Our target is the PH domain of rat kinesin-like protein KIF1B: VVSKKGYLHFKEPLSSNWAKHFVVVRRPYVFIYNSDKDPVERGIINLSTAQVEYSEDQQAMLKTPNTFAVCTKHRGVLLQALNDKDMNDWLYAFNPLLA

We start from this antibody Fv, with its heavy (H:) and light (L:) chains each numbered sequentially: VH: QVQLVQSGAEVKKPGSSVKVSCKASGYTFTNILFNWVRQAPGQGLEYLGIIQALFGYTNYNEKFKGRVTITADKSTSTAYMELSSLRSEDTAVYYCARQVSLLFPSPTNDFVWGQGTMVTVSS VL: DVVMTQSPLSLPVTLGQPASISCRSSQSLVDVNGNNLLYWFQQRPGQSPRRLIYQASNRDSGVPDRFSGSGSGTDFTLKISRVEAEDVGVYYCMQDFKNPRTFGQGTKLEIK

The predicted pose of the binder on its target:
């Protein structure tokens, strides 16, 4: 069952650039695509082993509002939602305990 | 305090290879990018490539296609740059520079350079 | 690759006078958040480079406020309001937008 889908901005792994990807949350997995027309997932996050982190200090320092982190044992990635409402919906989709 | 210590100077013959190491002290479980940059005597900075130390993602300057290989050893917090088929024009100081890319970026952005490694290629 | 072009390449300046260094990129360095992904580095004689400015206009900790960065898109400027003897060295811009990262040619600042 899909909990949420839509676009999120991801920090590029080897630069300071942010890029847009289409994201489908089907717990416990998050599937990442280049667009909503892309049939091939370009990344997968296992939420059962990941931590979702949000900090007001991080928001102030980044100058990039609506940003949260997803950390696994082997990977960390910064994600940015489109607005405040979208942010809350995404945080809940990634971790329902944040509701 | 994060510091980068590079391996010592090397003198090499044309056609051989060199492998320069870059050890990060104070390294933690943050995503670290190791940049490799060189500077020929009296010349500017020239980018070689980058590795994301935790996951091994790399990107190389295509000018060095096939001659440069960048690796990292997470257990020792060490990055390596190997340049093969050396020529006299590869004589340069080789720098590593560490950049933290994720989670809690700071105003200082931690772009920290190693001391440099002189590689001299001569017959 | 993104081409970075600096001018001037040589900049003799009298102590206490201002200095201005230009950096132009072959494409916009603005990301989806509006940040200009442009760094300025200083390399004093015989030393490793150090970062002065990140994201076009933000000074690193410990960088004197006589250094300032400005510009957007493809055109960027580093200014030194009053040049001091310790400012001698070579200044490089670098783009952090697209791999491979690329540097400008460098601007050698000298006291006259």
């Amino acid at each position: 069952v899909v909990s949420k889908k839509g676009y999120l901005h991801f920090k590029e792994p080897l630069s300071s650039n942010w890029a847009k990807h289409f994201v489908v949350v089907r717990r416990p997995y998050v599937f990442i695509y280049n667009s909503d027309k892309d049939p091939v997932e370009r990344g997968i996050i296992n939420l059962s082993t990941a931590q979702v982190e949000y900090s007001e200090d991080q928001q102030a320092m980044l100058k990039t509002p609506n940003t949260f982190a997803v950390c696994t044992k082997h990977r960390g990635v910064l994600l940015q939602a489109l607005n405040d409402k979208d942010m809350n919906d995404w945080l809940y989709a990634f971790n329902p305990l944040l509701a | 305090q994060v510091q980068l210590v590079q391996s010592g100077a090397e003198v090499k013959k044309p056609g051989s290879s060199v492998k320069v190491s870059c050890k990060a002290s104070g390294y933690t479980f943050t995503n670290i990018l190791f940049n490799w940059v060189r500077q020929a005597p009296g010349q500017g900075l020239e980018y070689l490539g980058i590795i994301q130390a935790l996951f091994g993602y790399t990107n190389y300057n295509e000018k060095f296609k096939g001659r440069v290989t960048i690796t990292a050893d997470k257990s020792t917090s060490t990055a390596y740059m190997e340049l093969s088929s050396l020529r006299s024009e590869d004589t340069a100081v080789y720098y590593c520079a560490r950049q933290v890319s994720l989670l809690f970026p700071s105003p200082t952005n931690d772009f920290v350079w190693g001391q440099g490694t002189m590689v001299t290629v001569s017959s | 690759d993104v081409v970075m072009t600096q001018s001037p390449l040589s900049l003799p300046v009298t102590l206490g006078q201002p200095a201005s260094i230009s950096c132009r990129s072959s494409q916009s360095l603005v990301d989806v958040n509006g940040n200009n992904l442009l760094y300025w580095f200083q390399q004093r004689p015989g030393q490793s480079p150090r970062r002065l400015i990140y994201q076009a206009s933000n000074r690193d900790s410990g960088v004197p406020d006589r250094f300032s960065g400005s510009g957007s898109g493809t055109d960027f400027t580093l200014k030194i309001s009053r040049v001091e003897a310790e400012d001698v060295g070579v200044y490089y811009c670098m783009q952090d937008f697209k791999n491979p990262r690329t540097f400008g040619q460098g601007t050698k600042l000298e006291i006259k």

Every structure and outcome here is a model's prediction, and none has been measured.

Per the model, our first design, H:P105N+L:D96T+L:R101V, probably impairs recognition of the target. In the starting antibody, H:Pro105 in CDR-H3 rests on target Leu62. In CDR-L3, L:Asp96 hydrogen-bonds to target Ser16, and L:Arg101 to the backbone of target Leu14. The variant cannot be placed reliably on the target. Lost hydrogen bonds are a plausible cause, but we cannot single out one substitution, and we keep the start as the running best.

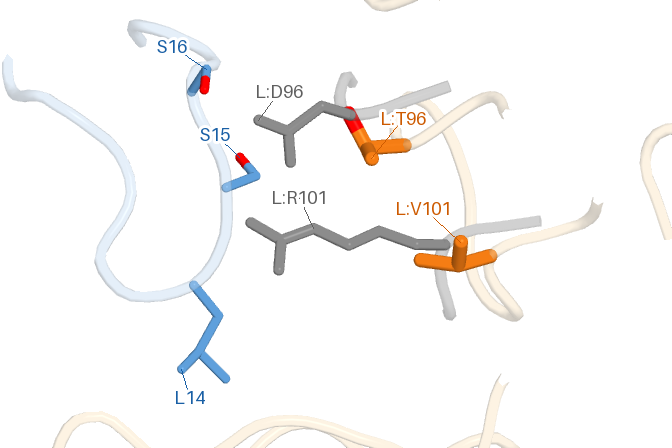
L:D96T+L:R101V is laid onto the earlier pose near target Leu14, Ser15 and Ser16, with old side chains gray, new ones orange and target residues blue. The close-ups each come from a single predicted structure, whose polar contacts are dashed; the discussion ignores those that don't recur across predictions.

Next the binder is changed by H:F55M+H:Y57I+L:N99R, and predicted binding suffers. Two aromatic rings leave CDR-H2: H:Phe55, which lies against target His74 and Arg75, and H:Tyr57, which covers target Leu14. We also replace L:Asn99, a hydrogen-bond partner of that leucine's backbone. No dependable pose emerges, so we can only infer that these target loops prefer flat rings and a compact polar partner.

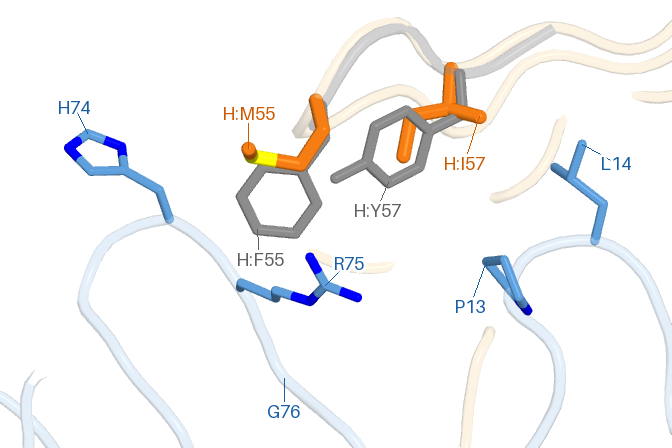
H:F55M+H:Y57I is overlaid on the earlier pose beside target Pro13, Leu14, His74 and Arg75.

Relative to the running best, H:S101I+L:L37W+L:R101K makes a poorer predicted binder. H:Ser101 in CDR-H3 only grazes target Lys11, L:Leu37 in CDR-L1 sits against target Ser16 and Asn17, and L:Arg101 bonds to the target backbone. Tryptophan may crowd the leucine's site, and lysine may miss arginine's bonding geometry, but the new complex is too uncertain to tell.

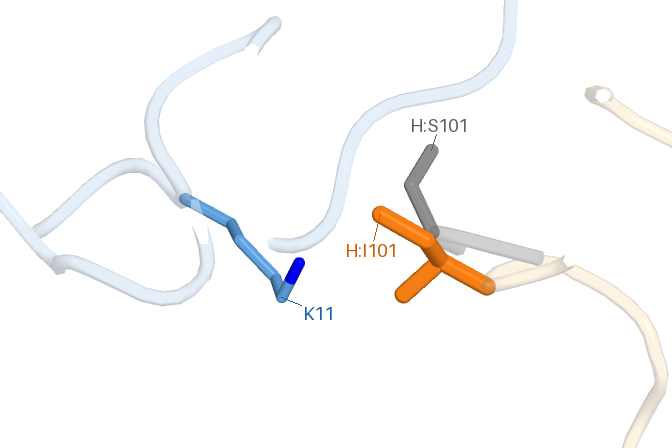
H:S101I is shown on the earlier pose next to target Lys11.

The model says that H:F104M+H:P105N+L:Y39K probably weakens recognition. Beforehand, H:Phe104 brushes target Glu53 and Gln58, L:Tyr39 brushes target Ser16, and H:Pro105 meets target Leu62. Afterward there is no trustworthy pose. Removing proline might loosen CDR-H3, though both designs that do so carry other substitutions too.

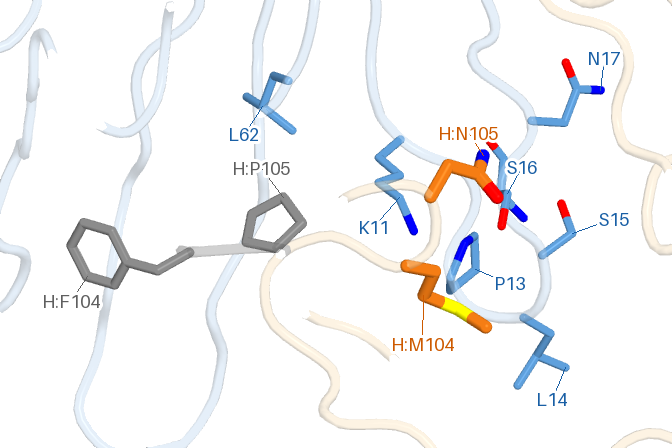
H:F104M+H:P105N is set onto the earlier pose, with target residues including Lys11, Leu14, Ser16 and Leu62.

Now we change the binder by H:N31Y+H:T58F+H:S101Y, and what follows is a large enhancement of predicted binding. Where serine hardly reached target Lys11, H:Tyr101 lies along target Lys11, Glu12 and Pro13. In CDR-H1, H:Tyr31 meets target Cys71, whereas the asparagine had no stable partner. H:Phe58 in CDR-H2, like the threonine before it, only skims target Leu14.

The pose also shifts. H:Phe104 reaches target Ser55, L:Asn35 bonds to the backbone of target Leu62 and Lys63, and L:Asp31 leaves target Asn17. The tyrosines plausibly fill space that small polar residues left empty, but the credit belongs to the whole set. All three substitutions go forward in the new running best.

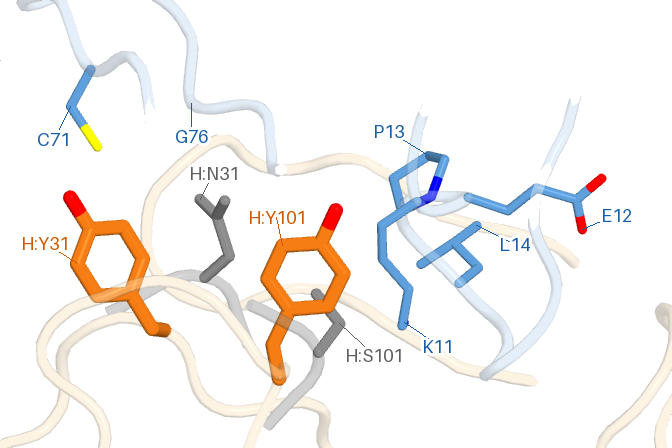
H:S101Y+H:N31Y appears with target residues including Lys11, Glu12, Pro13 and Cys71.

Against that running best, H:Y101K+H:L103G+H:N109H gives a far poorer binder in the prediction. Of these CDR-H3 residues, H:Tyr101 is the one firmly engaged; H:Leu103 just reaches target Gln58, and H:Asn109 has no lasting contact. The variant finds no convincing pose. Lysine could be repelled by target Lys11, and glycine could make the loop too flexible.

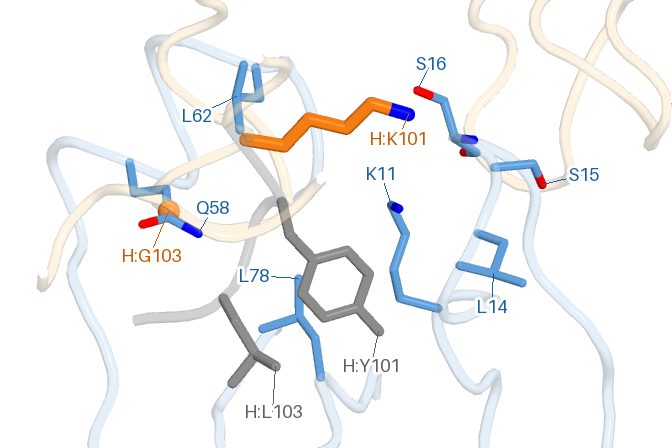
H:Y101K+H:L103G is laid onto the earlier pose among target residues including Lys11, Gln58, Leu62 and Leu78.

Per the model, H:T108G alone probably impairs recognition. This CDR-H3 threonine lightly touches target Met61, and glycine gives that up. Elsewhere, H:Leu103 gains target Leu78 while H:Tyr101 loses target Lys11. With so little direct contact at stake, the threonine may matter mainly for the shape of the loop.

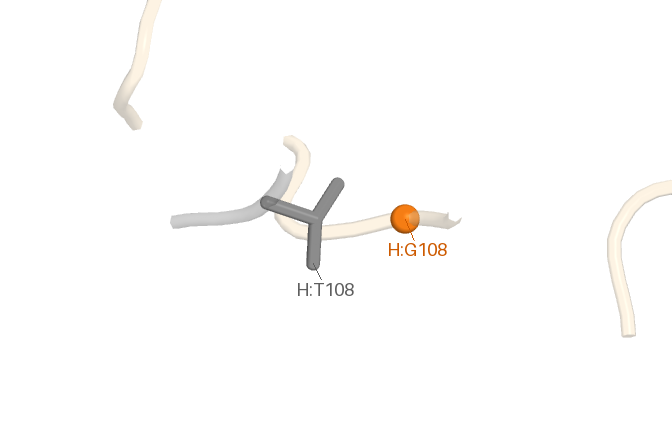
H:T108G is shown with the old binder laid onto the new pose, and no target residue is near enough to draw.

When the binder is changed by H:F55L, computed binding declines. Phenylalanine spans target His74, Arg75 and Gly76, while leucine keeps only Arg75. In addition, H:Tyr101 loses target Pro13 and H:Phe104 loses target Ser55. Being hydrophobic seems insufficient here, perhaps because a broad ring covers this stretch better than a branched chain can.

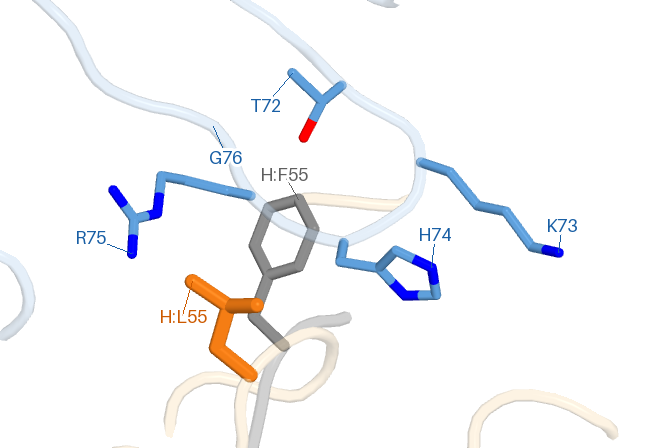
H:F55L faces the target segment from Thr72 to Gly76.

Compared with the running best, H:I50M is predicted to make a much poorer binder. H:Ile50 in CDR-H2 nestles against target Leu14, and with methionine the model cannot settle on a complex. Both side chains are nonpolar and similar in size, so the likely issue is shape: a stiff, branched residue may seat the leucine better than a long, flexible one.

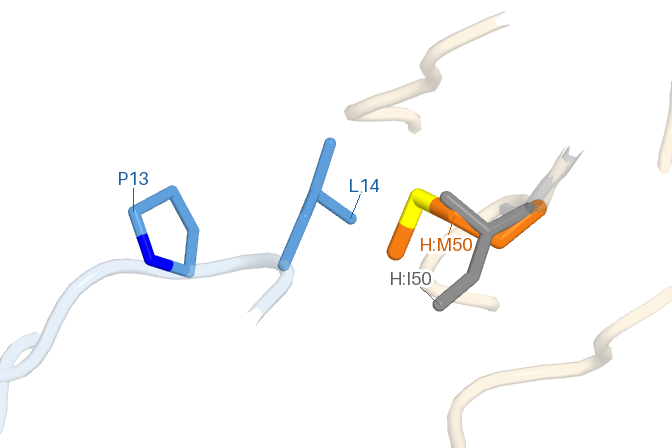
H:I50M is overlaid on the earlier pose beside target Pro13 and Leu14.

The model expects H:Y101P to impair recognition severely. The ring that covered target Lys11, Glu12 and Pro13 is gone, and no reliable pose remains. Proline also restricts the backbone and removes its amide hydrogen, so it may distort CDR-H3.

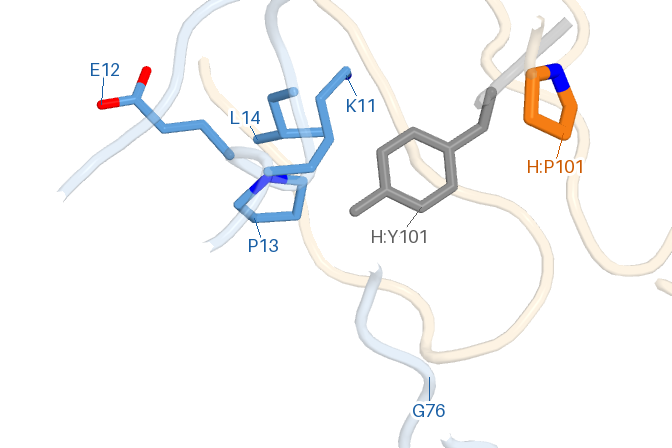
H:Y101P is placed on the earlier pose near target Lys11 through Leu14 and Gly76.

We change the same position by H:Y101V, and predicted binding falls steeply. Valine still touches target Lys11 but misses Glu12 and Pro13, and a new contact between L:Asp96 and target Ser15 does not compensate. Together with the serine, lysine and proline versions, this suggests that the site rewards tyrosine's reach and broad face.

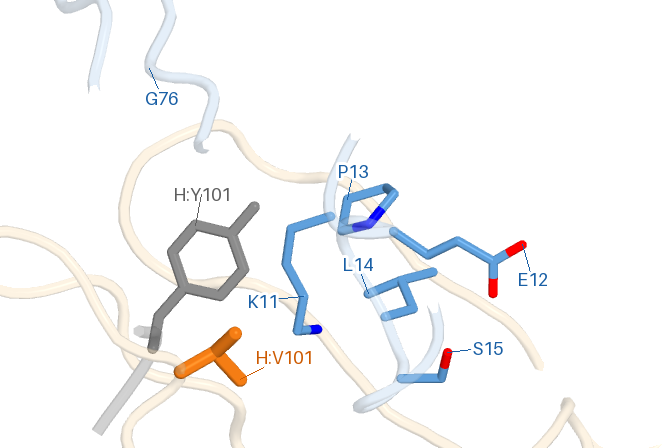
H:Y101V is seen with target Lys11 through Ser15 and Gly76.

Relative to the running best, L:D96T makes a far poorer binder in the model. L:Asp96 fits against target Ser16 and hydrogen-bonds to it through both backbone and side chain. The threonine variant has no well-defined pose. Its backbone could in principle still bond, so I infer that the carboxylate matters as an acceptor, or that threonine's branch fits badly this close to the target loop.

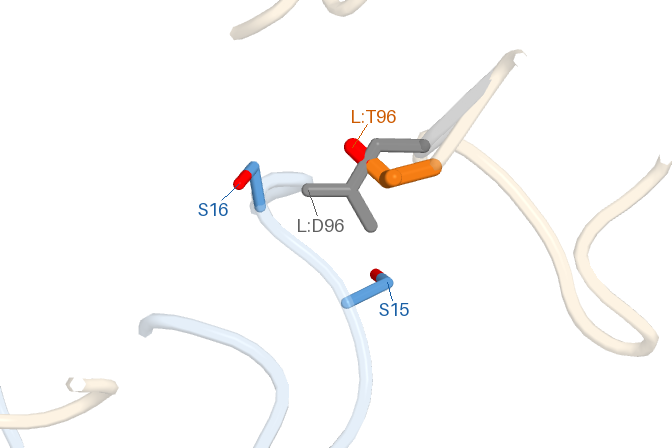
L:D96T is laid onto the earlier pose at target Ser15 and Ser16.

By the model's account, H:F104W+H:N109L+L:D31L greatly impairs recognition. In the running best, H:Phe104 lies on target Tyr54 and Ser55, L:Asp31 meets target Trp18, and H:Asn109 has no steady partner. The larger indole may not fit, or the leucines may suit these polar positions poorly. Without a credible new pose, the contacts cannot decide the matter.

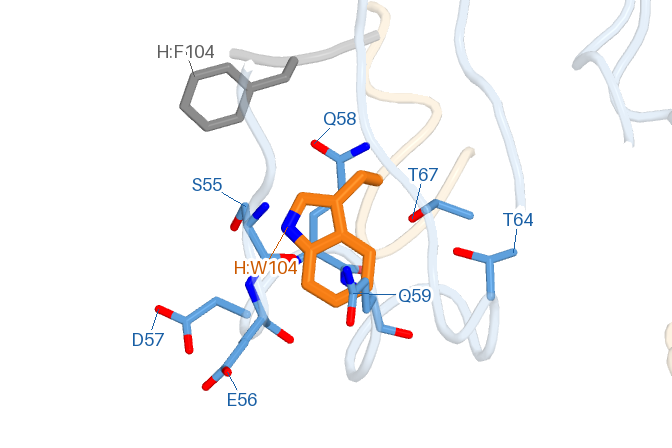
H:F104W is shown on the earlier pose near target Ser55 through Gln59, Thr64 and Thr67.

The binder is next changed by L:N58T, and the computed result is a large enhancement of binding. Asparagine and threonine at this CDR-L2 position both merely graze target Lys63, so the local contact does not explain it. The gains appear elsewhere: H:Leu103 on target Ala69, H:Asn109 on target Met61, and L:Asn99 on target Leu14. The effect may be indirect, and the substitution joins the running best.

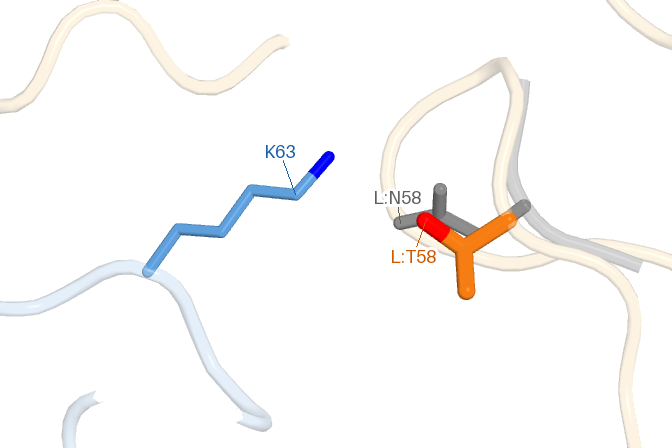
L:N58T is drawn beside target Lys63.

Set against this running best, H:F55V+H:Y57R+H:T108A makes a far poorer predicted binder. H:Val55 keeps target Arg75 but loses His74, as leucine did. H:Arg57 preserves the tyrosine's contacts with target Pro13 and Leu14, yet brings a positive charge close to target Arg75. H:Ala108 still skims target Met61, while H:Asn109 loses hold of it. Reduced coverage and charge repulsion could both contribute.

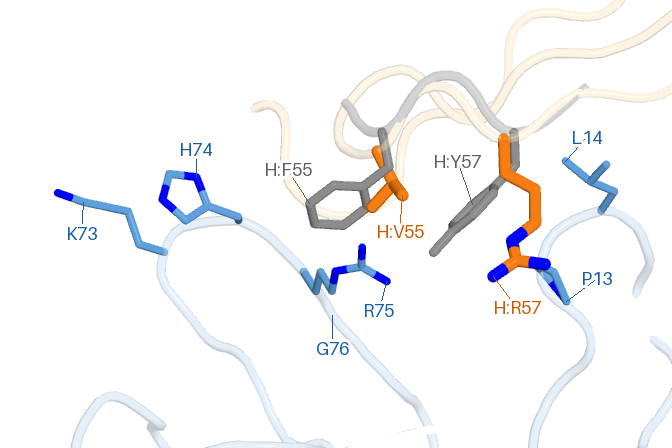
H:F55V+H:Y57R appears with target Pro13, Leu14 and Lys73 through Gly76.

The best design overall therefore carries H:N31Y+H:T58F+H:S101Y+L:N58T. It ranks far above the start in predicted binding, and its interface is modelled with confidence.

Here is its sequence: VH: QVQLVQSGAEVKKPGSSVKVSCKASGYTFTYILFNWVRQAPGQGLEYLGIIQALFGYFNYNEKFKGRVTITADKSTSTAYMELSSLRSEDTAVYYCARQVYLLFPSPTNDFVWGQGTMVTVSS VL: DVVMTQSPLSLPVTLGQPASISCRSSQSLVDVNGNNLLYWFQQRPGQSPRRLIYQASTRDSGVPDRFSGSGSGTDFTLKISRVEAEDVGVYYCMQDFKNPRTFGQGTKLEIK

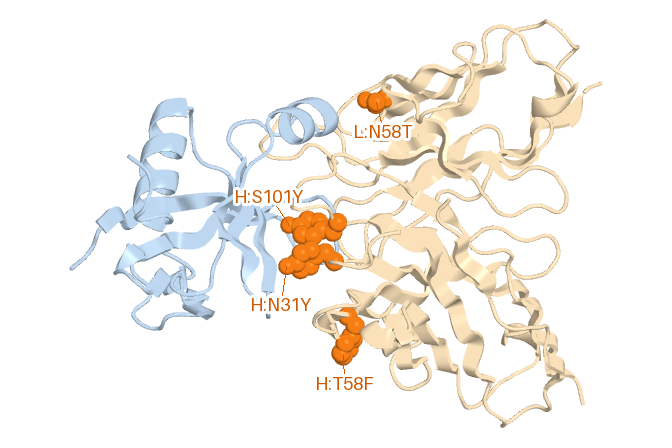
The whole final complex shows the target in pale blue, the binder in pale orange and the side chains of H:N31Y+H:T58F+H:S101Y+L:N58T as orange spheres.

So what does this target want? The predictions favor a binder that surrounds its Lys11 to Trp18 segment. That means tyrosine at H:101 against Lys11, branched H:Ile50 and aromatic H:Tyr57 around Leu14, and hydrogen bonds from L:Asn99 and L:Asp96 to the Leu14 backbone and Ser16. CDR-L1 covers target Asn17 and Trp18, and a ring at H:55 suits target His74 and Arg75.

In the best model, hydrophobic H:Leu103 and H:Phe104 lie on the target's strands around Ala69, while the amides of L:Asn35 and L:Gln55 bond to its backbone at Leu62. Threonine is favored over asparagine at L:58 and over glycine at H:108, despite little direct contact.

The predictions argue against smaller aliphatic residues at H:55 or H:101, methionine at H:50 and threonine at L:96. More tentatively, since those substitutions come in groups, they discourage positive charge beside target Lys11 or Arg75.